# Minibinder mutations at the interface with a RimI-like acetylase

The target was the ribosomal protein S18 acetylase RimI-like enzyme from Pseudomonadota.

Target sequence: MLGTILVGHDGRRGLIHHLAVASESQRKGIGTSLVHEGLRRLRAVGIQKCHLLVYADNVCGRAFLERVGAEHRDALAIYSLLVK

Starting binder sequence: SEVISPGESAAETIRRQLRILEREFRSPRASLIIISEDDPSRPIQLAFRRVNGRWVPDKEGFGPHKSVSKFKIEGRTFEVVVEDGVVVLREIPQ

Folding the sequences together gives this model.
Amino acid sequence: MLGTILVGHDGRRGLIHHLAVASESQRKGIGTSLVHEGLRRLRAVGIQKCHLLVYADNVCGRAFLERVGAEHRDALAIYSLLVK
Amino acid sequence: SEVISPGESAAETIRRQLRILEREFRSPRASLIIISEDDPSRPIQLAFRRVNGRWVPDKEGFGPHKSVSKFKIEGRTFEVVVEDGVVVLREIPQ
């Protein structure tokens, strides 16, 4: 197995999580292929934009997202409320 | 992002991703997309939708290829089923 990706959506926006790539395949562009496949499938159901969350200190993950063309949305902030 | 450990089977990886789906995903729809050495040009899609707070298989999927619930990978055959309200991967004997 070369890799997997989890992709979700709510009918308006996609959400990409949990990309997993085999260590032997990291240099073969499998991560990029998985992202592109996820985007293609989102497009097929009318979704035009997809969001990802990455920890700010995950330098490698952020670099990868930039290489695949993801935009850092630094004009936005994420706030969370716990639901008791 | 994570790296699949050397020697980890496809089934082990897929089961881990299904546990993440069950524990962490709350979107109305989700898909696990798998690229394997068996046929890298034809990704496997396991698609799901939320019904009453639980995941169920969704054969429509959200791509040009429909979702499957039964598939072969690394010489073994598997089926996605719901057991006790939870999506799991069951191996089908040869």
């Amino acid at each position: 197995m070369l890799g997997t990706i989890l992709v979700g959506h709510d009918g308006r926006r996609g959400l990409i999580h949990h990309l997993a790539v085999a260590s032997e395949s990291q240099r073969k562009g499998i991560g990029t292929s998985l992202v592109h496949e996820g985007l293609r499938r989102l497009r097929a159901v009318g979704i035009q934009k997809c969001h990802l969350l990455v920890y700010a200190d995950n330098v490698c993950g952020r670099a990868f997202l930039e290489r695949v063309g993801a935009e850092h949305r630094d004009a936005l902030a994420i706030y969370s409320l716990l639901v008791k | 992002s994570e790296v699949i450990s050397p020697g980890e089977s496809a089934a082990e990886t897929i089961r881990r991703q299904l546990r993440i789906l069950e524990r962490e995903f709350r979107s109305p729809r989700a898909s696990l997309i798998i690229i394997s050495e068996d046929d890298p040009s034809r990704p496997i899609q396991l698609a799901f939708r939320r019904v009453n707070g639980r995941w169920v298989p969704d054969k429509e999927g959200f791509g040009p290829h429909k979702s499957v619930s039964k598939f072969k990978i690394e010489g073994r055959t598997f089926e996605v089923v719901v057991e006790d309200g939870v999506v799991v991967l069951r191996e089908i004997p040869q």

Every structure and effect described here came from computational prediction, not measurement.

## Helix 1 and the strand pairing

Predicted binding after Ala10Arg was on par with that of the parent, the starting design. In the binder's first helix, the arginine kept alanine's contact with target Met1 and added a salt bridge to target Glu24. Exposed charge pairs compete with water, which may explain the lack of benefit. The mutation was not kept.

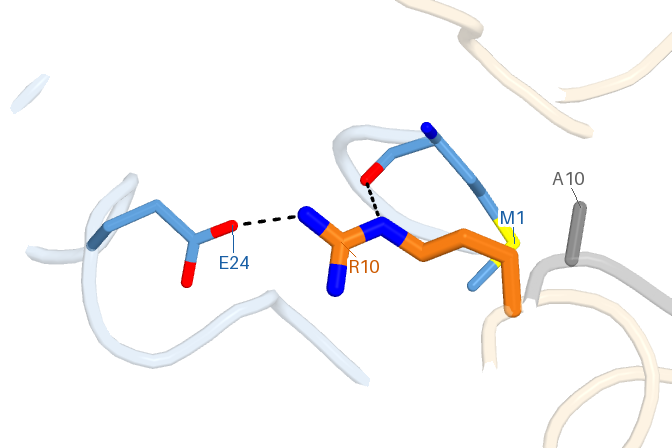
Ala10Arg beside target Met1 and Glu24, with the old side chain gray, the new one orange and target residues blue. The close-ups each come from a single predicted structure, whose polar contacts are dashed; only those that persist from model to model count as bonds in the text.

The Ser5Pro/Ser31Ala/His65Glu/Ile73Val mutant had a tighter predicted grip and became the parent. Binder loop residue His65 had only grazed target Arg40 and Arg41, whereas glutamate formed salt bridges to both, despite lying near target Glu37. Binder Ala31 preserved the backbone pairing with target Val7, and Pro5 and Val73 made no lasting target contact. The charge pairing was a plausible contributor, but was not tested alone.

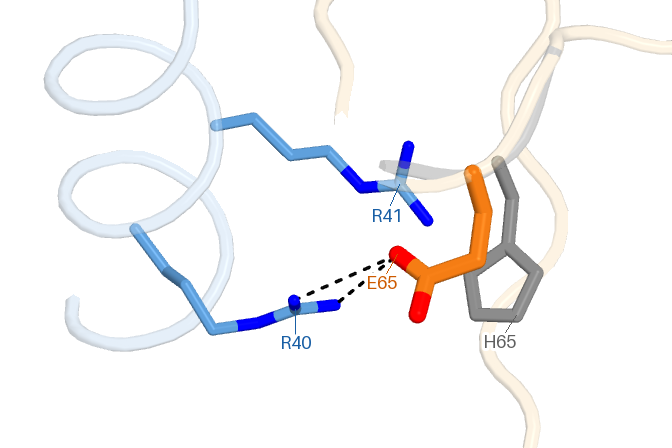
His65Glu with target Arg40 and Arg41.

Ser1Thr/Pro6Ile/Ile33Met/Ile35Phe tended to worsen modelled binding and was dropped. Binder positions 33 and 35 lay on strand 2, which paired with the target's first strand. Both kept their contacts, and Phe35 also reached target Glu37, while binder Gln17 lost its hydrogen bonds to target Thr4 and His18. Isoleucine's branched shape may have suited this strand better.

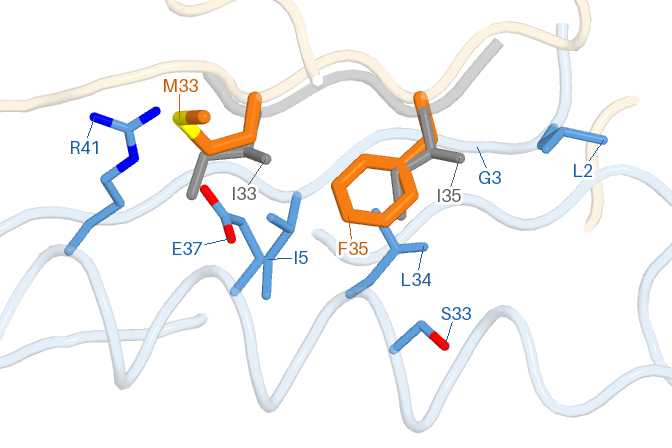
Ile35Phe and Ile33Met against target Leu2, Ile5, Leu34, Glu37 and Arg41.

Grafting Gln17His/Ala31Val/Ile33Leu/Glu65Gln onto the parent loosened its predicted grip, so the parent stayed. The first three mutations preserved their positions' contacts, but neutral Gln65 gave up the salt bridges to target Arg40 and Arg41. Either that loss or a subtler misfit along strand 2 could have been responsible.

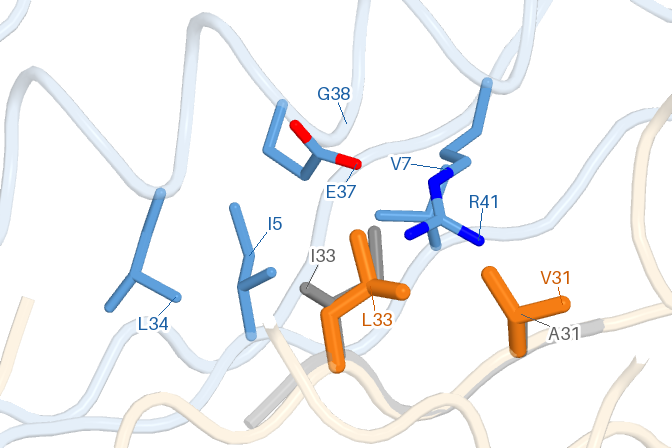
Ile33Leu and Ala31Val near target Ile5, Val7, Glu37 and Arg41.

With Ile35Phe/Ser36Thr/Phe62Gln/Glu65Ile, the binder likely ranked below the parent, which was retained. Binder loop residue Phe62 had nestled against target Val7, His9, Arg41 and Leu42, and glutamine exchanged that broad cover for a hydrogen bond to His9. Binder Ile65 also lacked the salt bridges. Uncovering a largely nonpolar patch was a plausible cost.

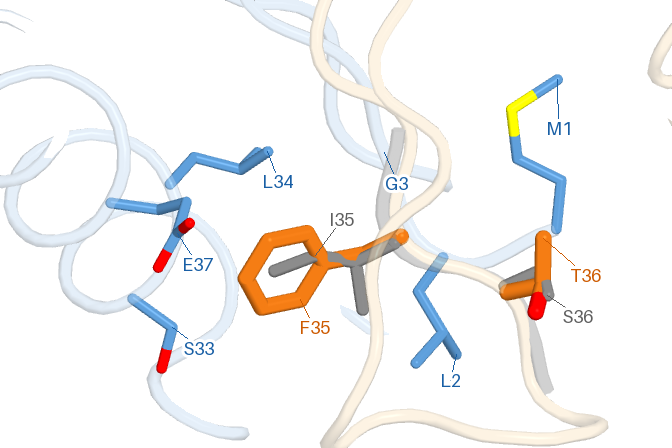
Ile35Phe and Ser36Thr near target Met1, Leu2, Leu34 and Glu37.

## The loops and the target's histidines and arginines

Predicted binding after Phe25Ser was far better than that of the parent, and the mutant replaced it. In the loop after helix 1, the phenylalanine had rested on target Leu6 and His17. Serine hydrogen-bonded to His17, while binder Ser27 gained contact with target Gly8 and binder Glu2 bonded to target His18. Removing the bulky ring may have let the loop settle against this partly polar surface.

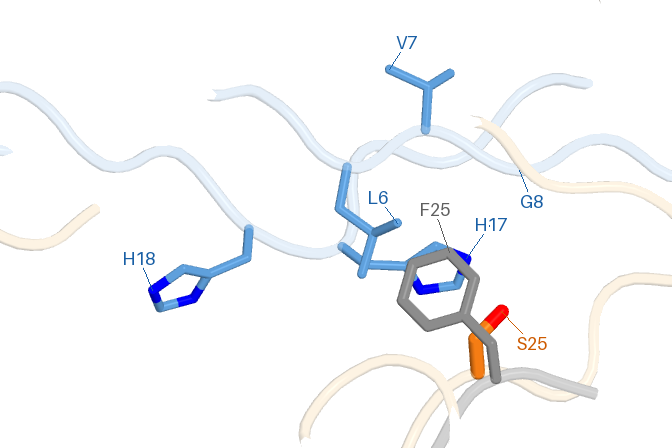
Phe25Ser beside target Leu6, Gly8, His17 and His18.

The Pro6Asn/Arg29Tyr/Glu37His/Glu65Leu mutant's modelled grip was no tighter or looser than before, and it was not adopted. Binder Tyr29 kept the backbone pairing with target His9, and Asn6 gained a hydrogen bond to target Ser23. Binder Leu65 traded salt bridges for packing on target Arg41 and Ala44, suggesting that the charge was dispensable, at least in this combination.

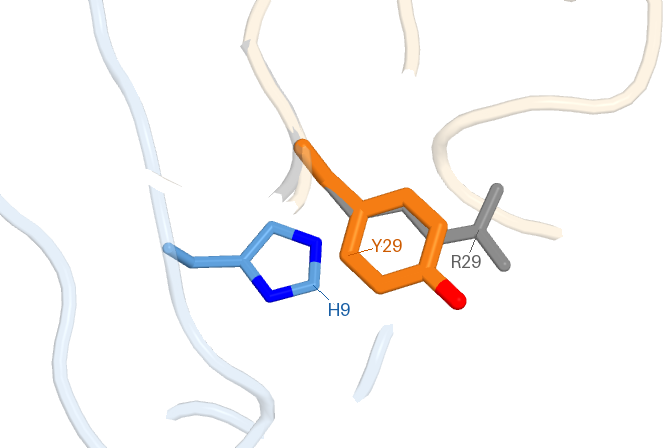
Arg29Tyr next to target His9.

Ser1Tyr/Ser27Asn/Arg29Gln/Pro43Asp tended to weaken predicted binding and was discarded. Binder Tyr1 reached more of the target, Asn27 kept serine's contacts, and Gln29 added a hydrogen bond to target His9. However, Asp43 lost proline's contact with target Glu37, as did binder Ile33. Placing an acid near that glutamate may have been unfavorable.

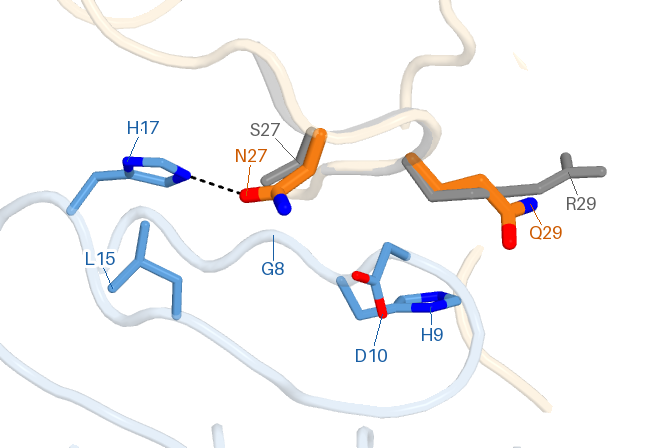
Ser27Asn and Arg29Gln near target Gly8, His9 and His17.

Introducing Glu65Asp left the predicted grip unchanged, and glutamate stayed. The shorter acid still paired with target Arg40 but no longer with Arg41, and it was no longer close to target Glu37. Either the lost attraction and repulsion balanced, or the second salt bridge had mattered little.

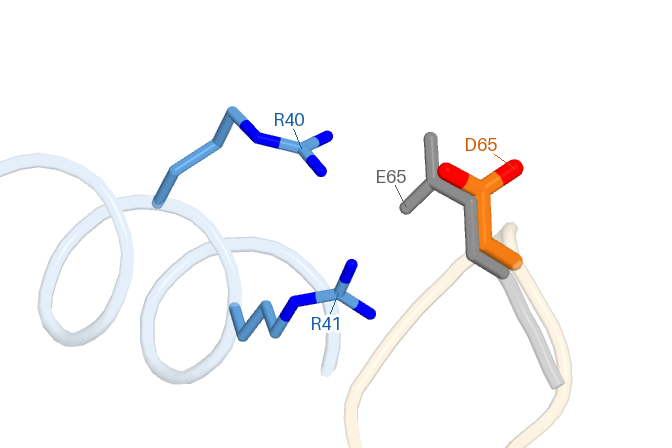
Glu65Asp with target Arg40 and Arg41.

With Ala10Ile/Thr13Ser/Ile20His/Gln45Glu, the binder likely ranked alongside the parent, which remained. On helix 1, His20 gave up isoleucine's packing on target Leu6 and hydrogen-bonded to target His18, while binder Glu2 lost its own bond there. On strand 3, Glu45 formed a salt bridge with target Arg41. The new polar contacts brought no net gain.

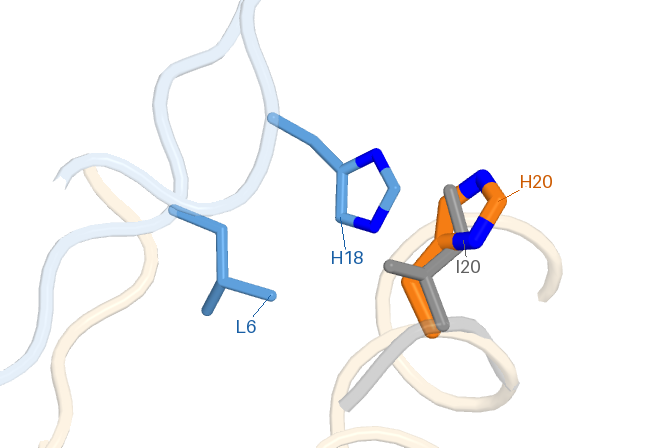
Ile20His beside target Leu6 and His18.

## The nonpolar core and the rim

Predicted binding after Ile4Ser/Leu32Gln/Ile33Trp/Glu37Gln was worse than that of the parent, so none was kept. On binder strand 1, Ser4 retained the backbone pairing but lost isoleucine's packing on target Ala20, Val21 and Ala22. Binder Gln32 left target Leu6 for a hydrogen bond to target Thr4. Trp33 touched more of the target, but this apparently did not offset the two lost hydrophobic contacts.

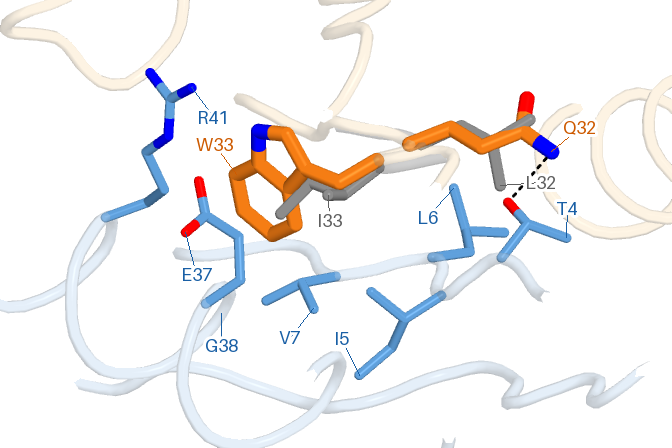
Ile33Trp and Leu32Gln near target Thr4, Ile5, Leu6, Val7 and Arg41.

The Ala10Phe/Ile33Thr/Ile35Val/Gly63Leu mutant's predicted grip was far looser than before, and it was set aside. Binder Thr33 hydrogen-bonded to target Arg41 but no longer packed on target Ile5, Glu37 or Arg41, and the shorter Val35 lost target Ser33. The backbone pairing survived, so underfilling the space beside the target's helix was a likely cause, although the bulkier Phe10 and Leu63 may have contributed.

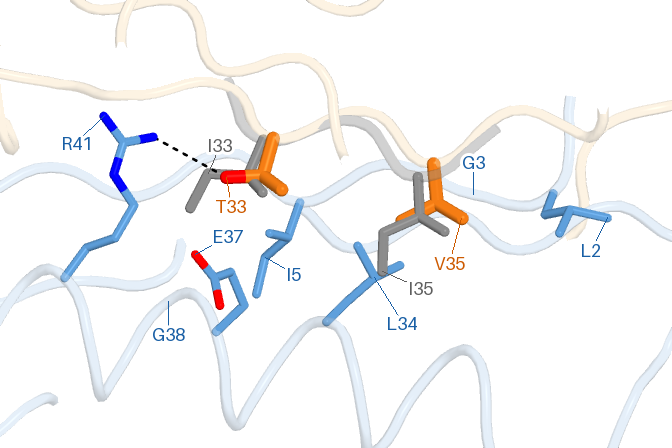
Ile33Thr and Ile35Val against target Leu2, Ile5, Leu34 and Arg41.

Ser1Gly/Leu21Trp/Ala30Met/Phe62Tyr tended to leave modelled binding alone and was not carried forward. Binder Tyr62 covered the same patch as phenylalanine and added a hydrogen bond to the backbone of target Val7, consistent with an aromatic ring suiting this site. Binder Met30 reached target Leu6 and His17, while Ser25 lost its His17 contacts without evident penalty.

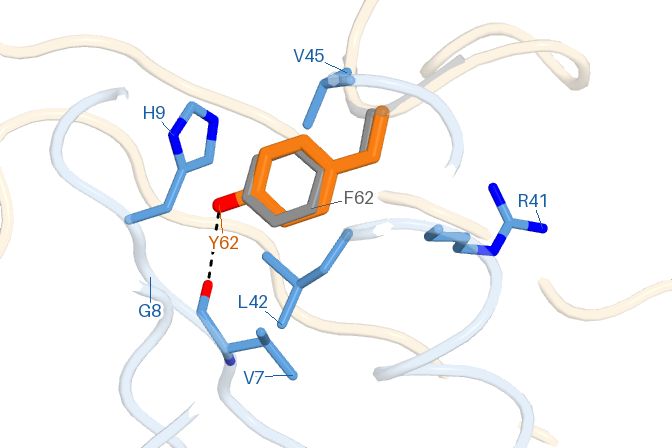
Phe62Tyr among target Val7, His9, Arg41 and Leu42.

Adding Ser1Met to the parent did not change its predicted grip, and serine was retained. Both residues touched target Leu19. At the binder's presumably mobile N-terminus, the longer nonpolar side chain found no further steady partner.

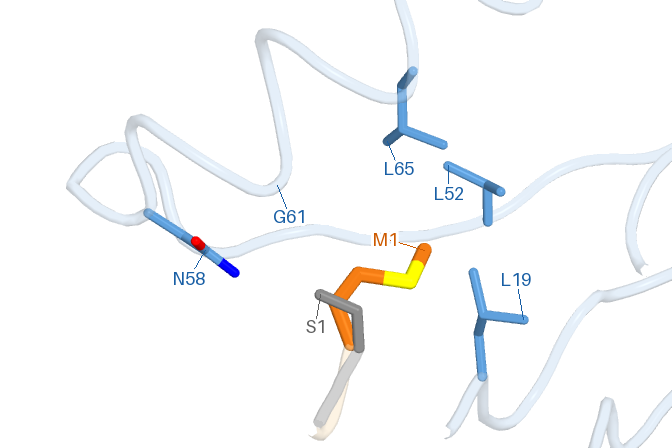
Ser1Met near target Leu19, Leu52, Asn58 and Leu65.

With Glu74Gly, the binder likely ranked level with the parent, which again stayed. Glycine removed this loop's hydrogen bond to the backbone of target Met1, and binder Gln17 gained one to target His18. The bond to the target's chain end seemed expendable.

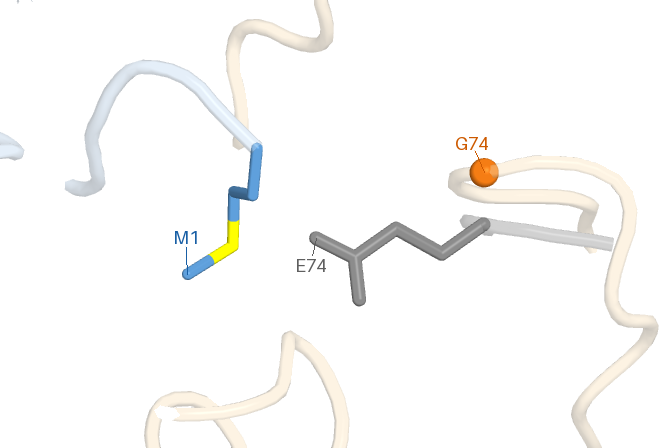
Glu74Gly near target Met1.

## Strands 2 and 3

Predicted binding after Ala31Thr/Leu32Glu/Gln45Arg/Glu74Ile was far worse than that of the parent, and the mutant was dropped. The binder shifted on the target. Its Glu32 abandoned target Leu6 for a salt bridge with target Arg41, and its Arg45 had no stable partner. Putting a charge in place of the packed leucine may have upset the strand pairing, and Arg45 may have been repelled by target Arg41.

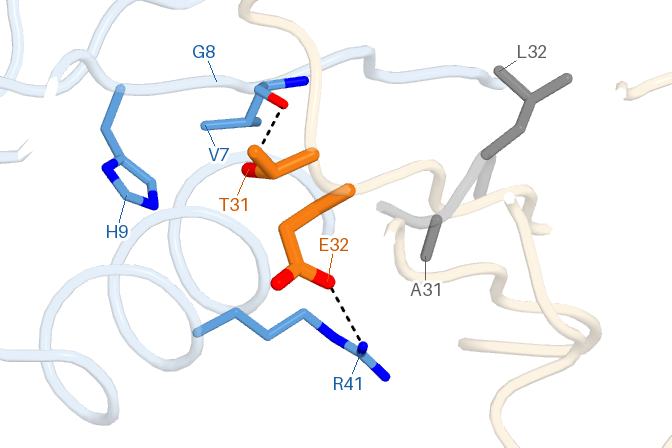
Leu32Glu and Ala31Thr near target Val7, Gly8, His9 and Arg41, with the old binder laid onto the new pose.

The Gln45Ile mutant's computed grip was neither tighter nor looser, so glutamine remained. Isoleucine lay against target Arg41 as glutamine had, although binder Ile33 lost its contact there. This strand 3 position evidently did not need a polar side chain.

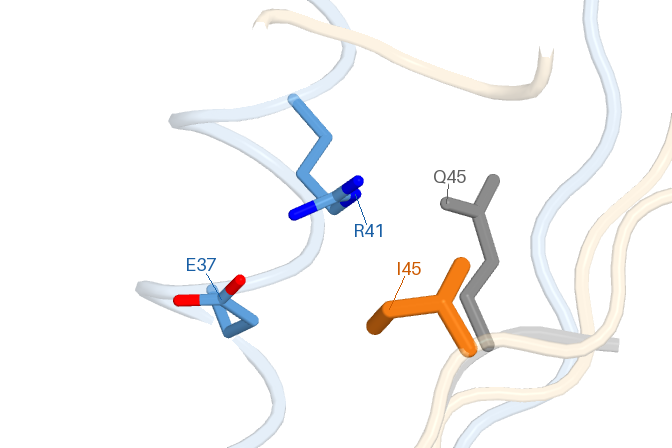
Gln45Ile beside target Glu37 and Arg41.

Thr13Val/Pro28Arg/Pro64Gly/Asp84Asn tended to improve predicted binding and gave a new parent. At the start of strand 2, Arg28 kept proline's contact with target Asp10 and added backbone pairing with target His9. Unlike proline, arginine has a backbone NH to donate, which may have helped extend the shared sheet. Binder Val13 packed on target Met1, and binder Glu24 took over from Ser25 in bonding to target His17. Gly64 and Asn84 made little or no contact, and no mutation's share was isolated.

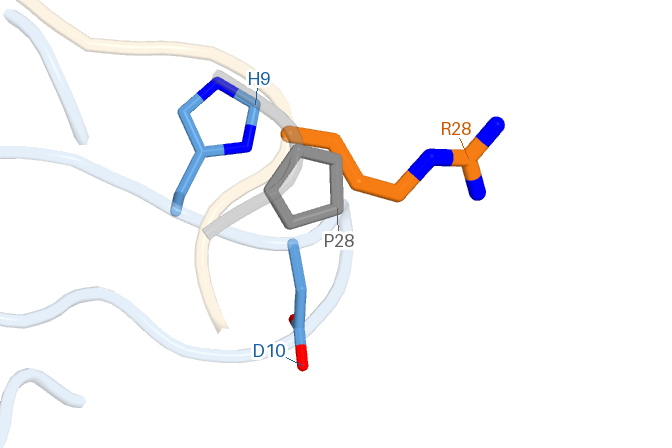
Pro28Arg with target His9 and Asp10.

Grafting Ser1Tyr/Glu2Trp/Ser27Tyr/Ile33Ser onto this parent greatly loosened its predicted grip, and the mutations were rejected. Like threonine earlier, binder Ser33 hydrogen-bonded to target Arg41 but lost isoleucine's packing, probably leaving a gap. Binder Trp2 lost the side-chain bond to target His18, and Tyr27 lost contact with target His9. Extra contacts from Tyr1 did not rescue the mutant.

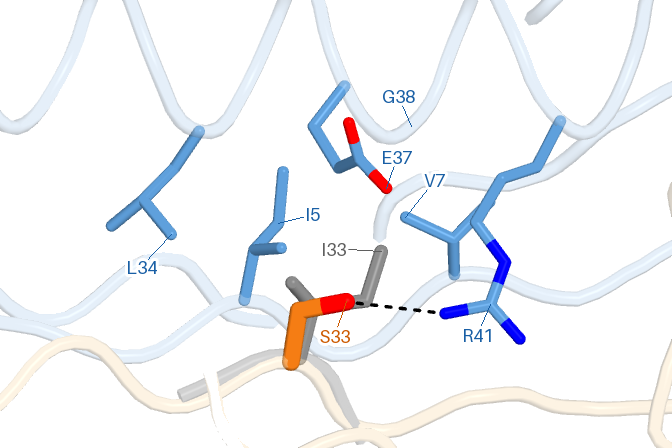
Ile33Ser near target Ile5, Val7, Glu37 and Arg41.

## What the target wants from a binder

The best design carried Ser5Pro/Thr13Val/Phe25Ser/Pro28Arg/Ser31Ala/Pro64Gly/His65Glu/Ile73Val/Asp84Asn. It was predicted to bind far better than the starting design, with a confidently modelled interface.

Final binder sequence: SEVIPPGESAAEVIRRQLRILERESRSRRAALIIISEDDPSRPIQLAFRRVNGRWVPDKEGFGGEKSVSKFKVEGRTFEVVVENGVVVLREIPQ

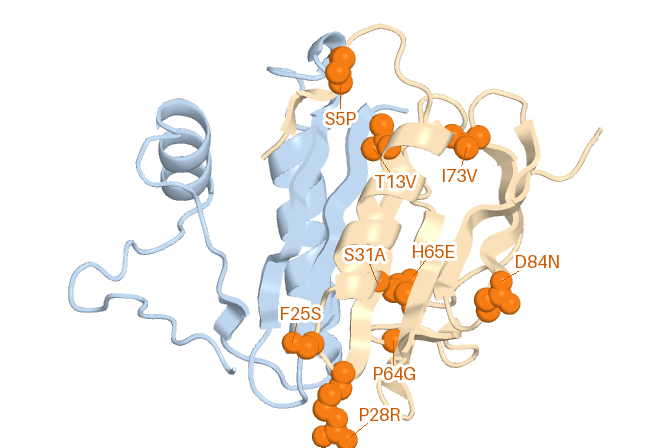
The final complex, with the target pale blue, the binder pale orange and side chains that differ from the start as orange spheres.

The predictions favored backbone pairing on two fronts: binder residues 2 and 4 with target Leu19 and Val21, and binder residues 28 to 35 with the target stretch from Leu2 to His9. Around this pairing they favored nonpolar packing from binder Ile4, Leu32, Ile33 and Ile35, and an aromatic ring at 62. Every mutant that replaced Ile33 fared worse, most severely with small polar residues, although each carried other mutations too.

The clearest single preference was for serine over bulky phenylalanine at binder position 25. Alanine at 31 and a non-proline residue at 28, able to pair with target His9, each came with an improved mutant. An acid at 65 suited target Arg40 and Arg41, though leucine was tolerated in one combination. Binder positions 1, 10, 45 and 74 each accepted a single substitution without predicted gain or loss.

The changes to avoid, by these predictions, were polar or charged residues at binder positions 4, 32, 33 and 62 that sacrificed nonpolar packing. New hydrogen bonds and salt bridges did not make up for that loss in any of those mutants.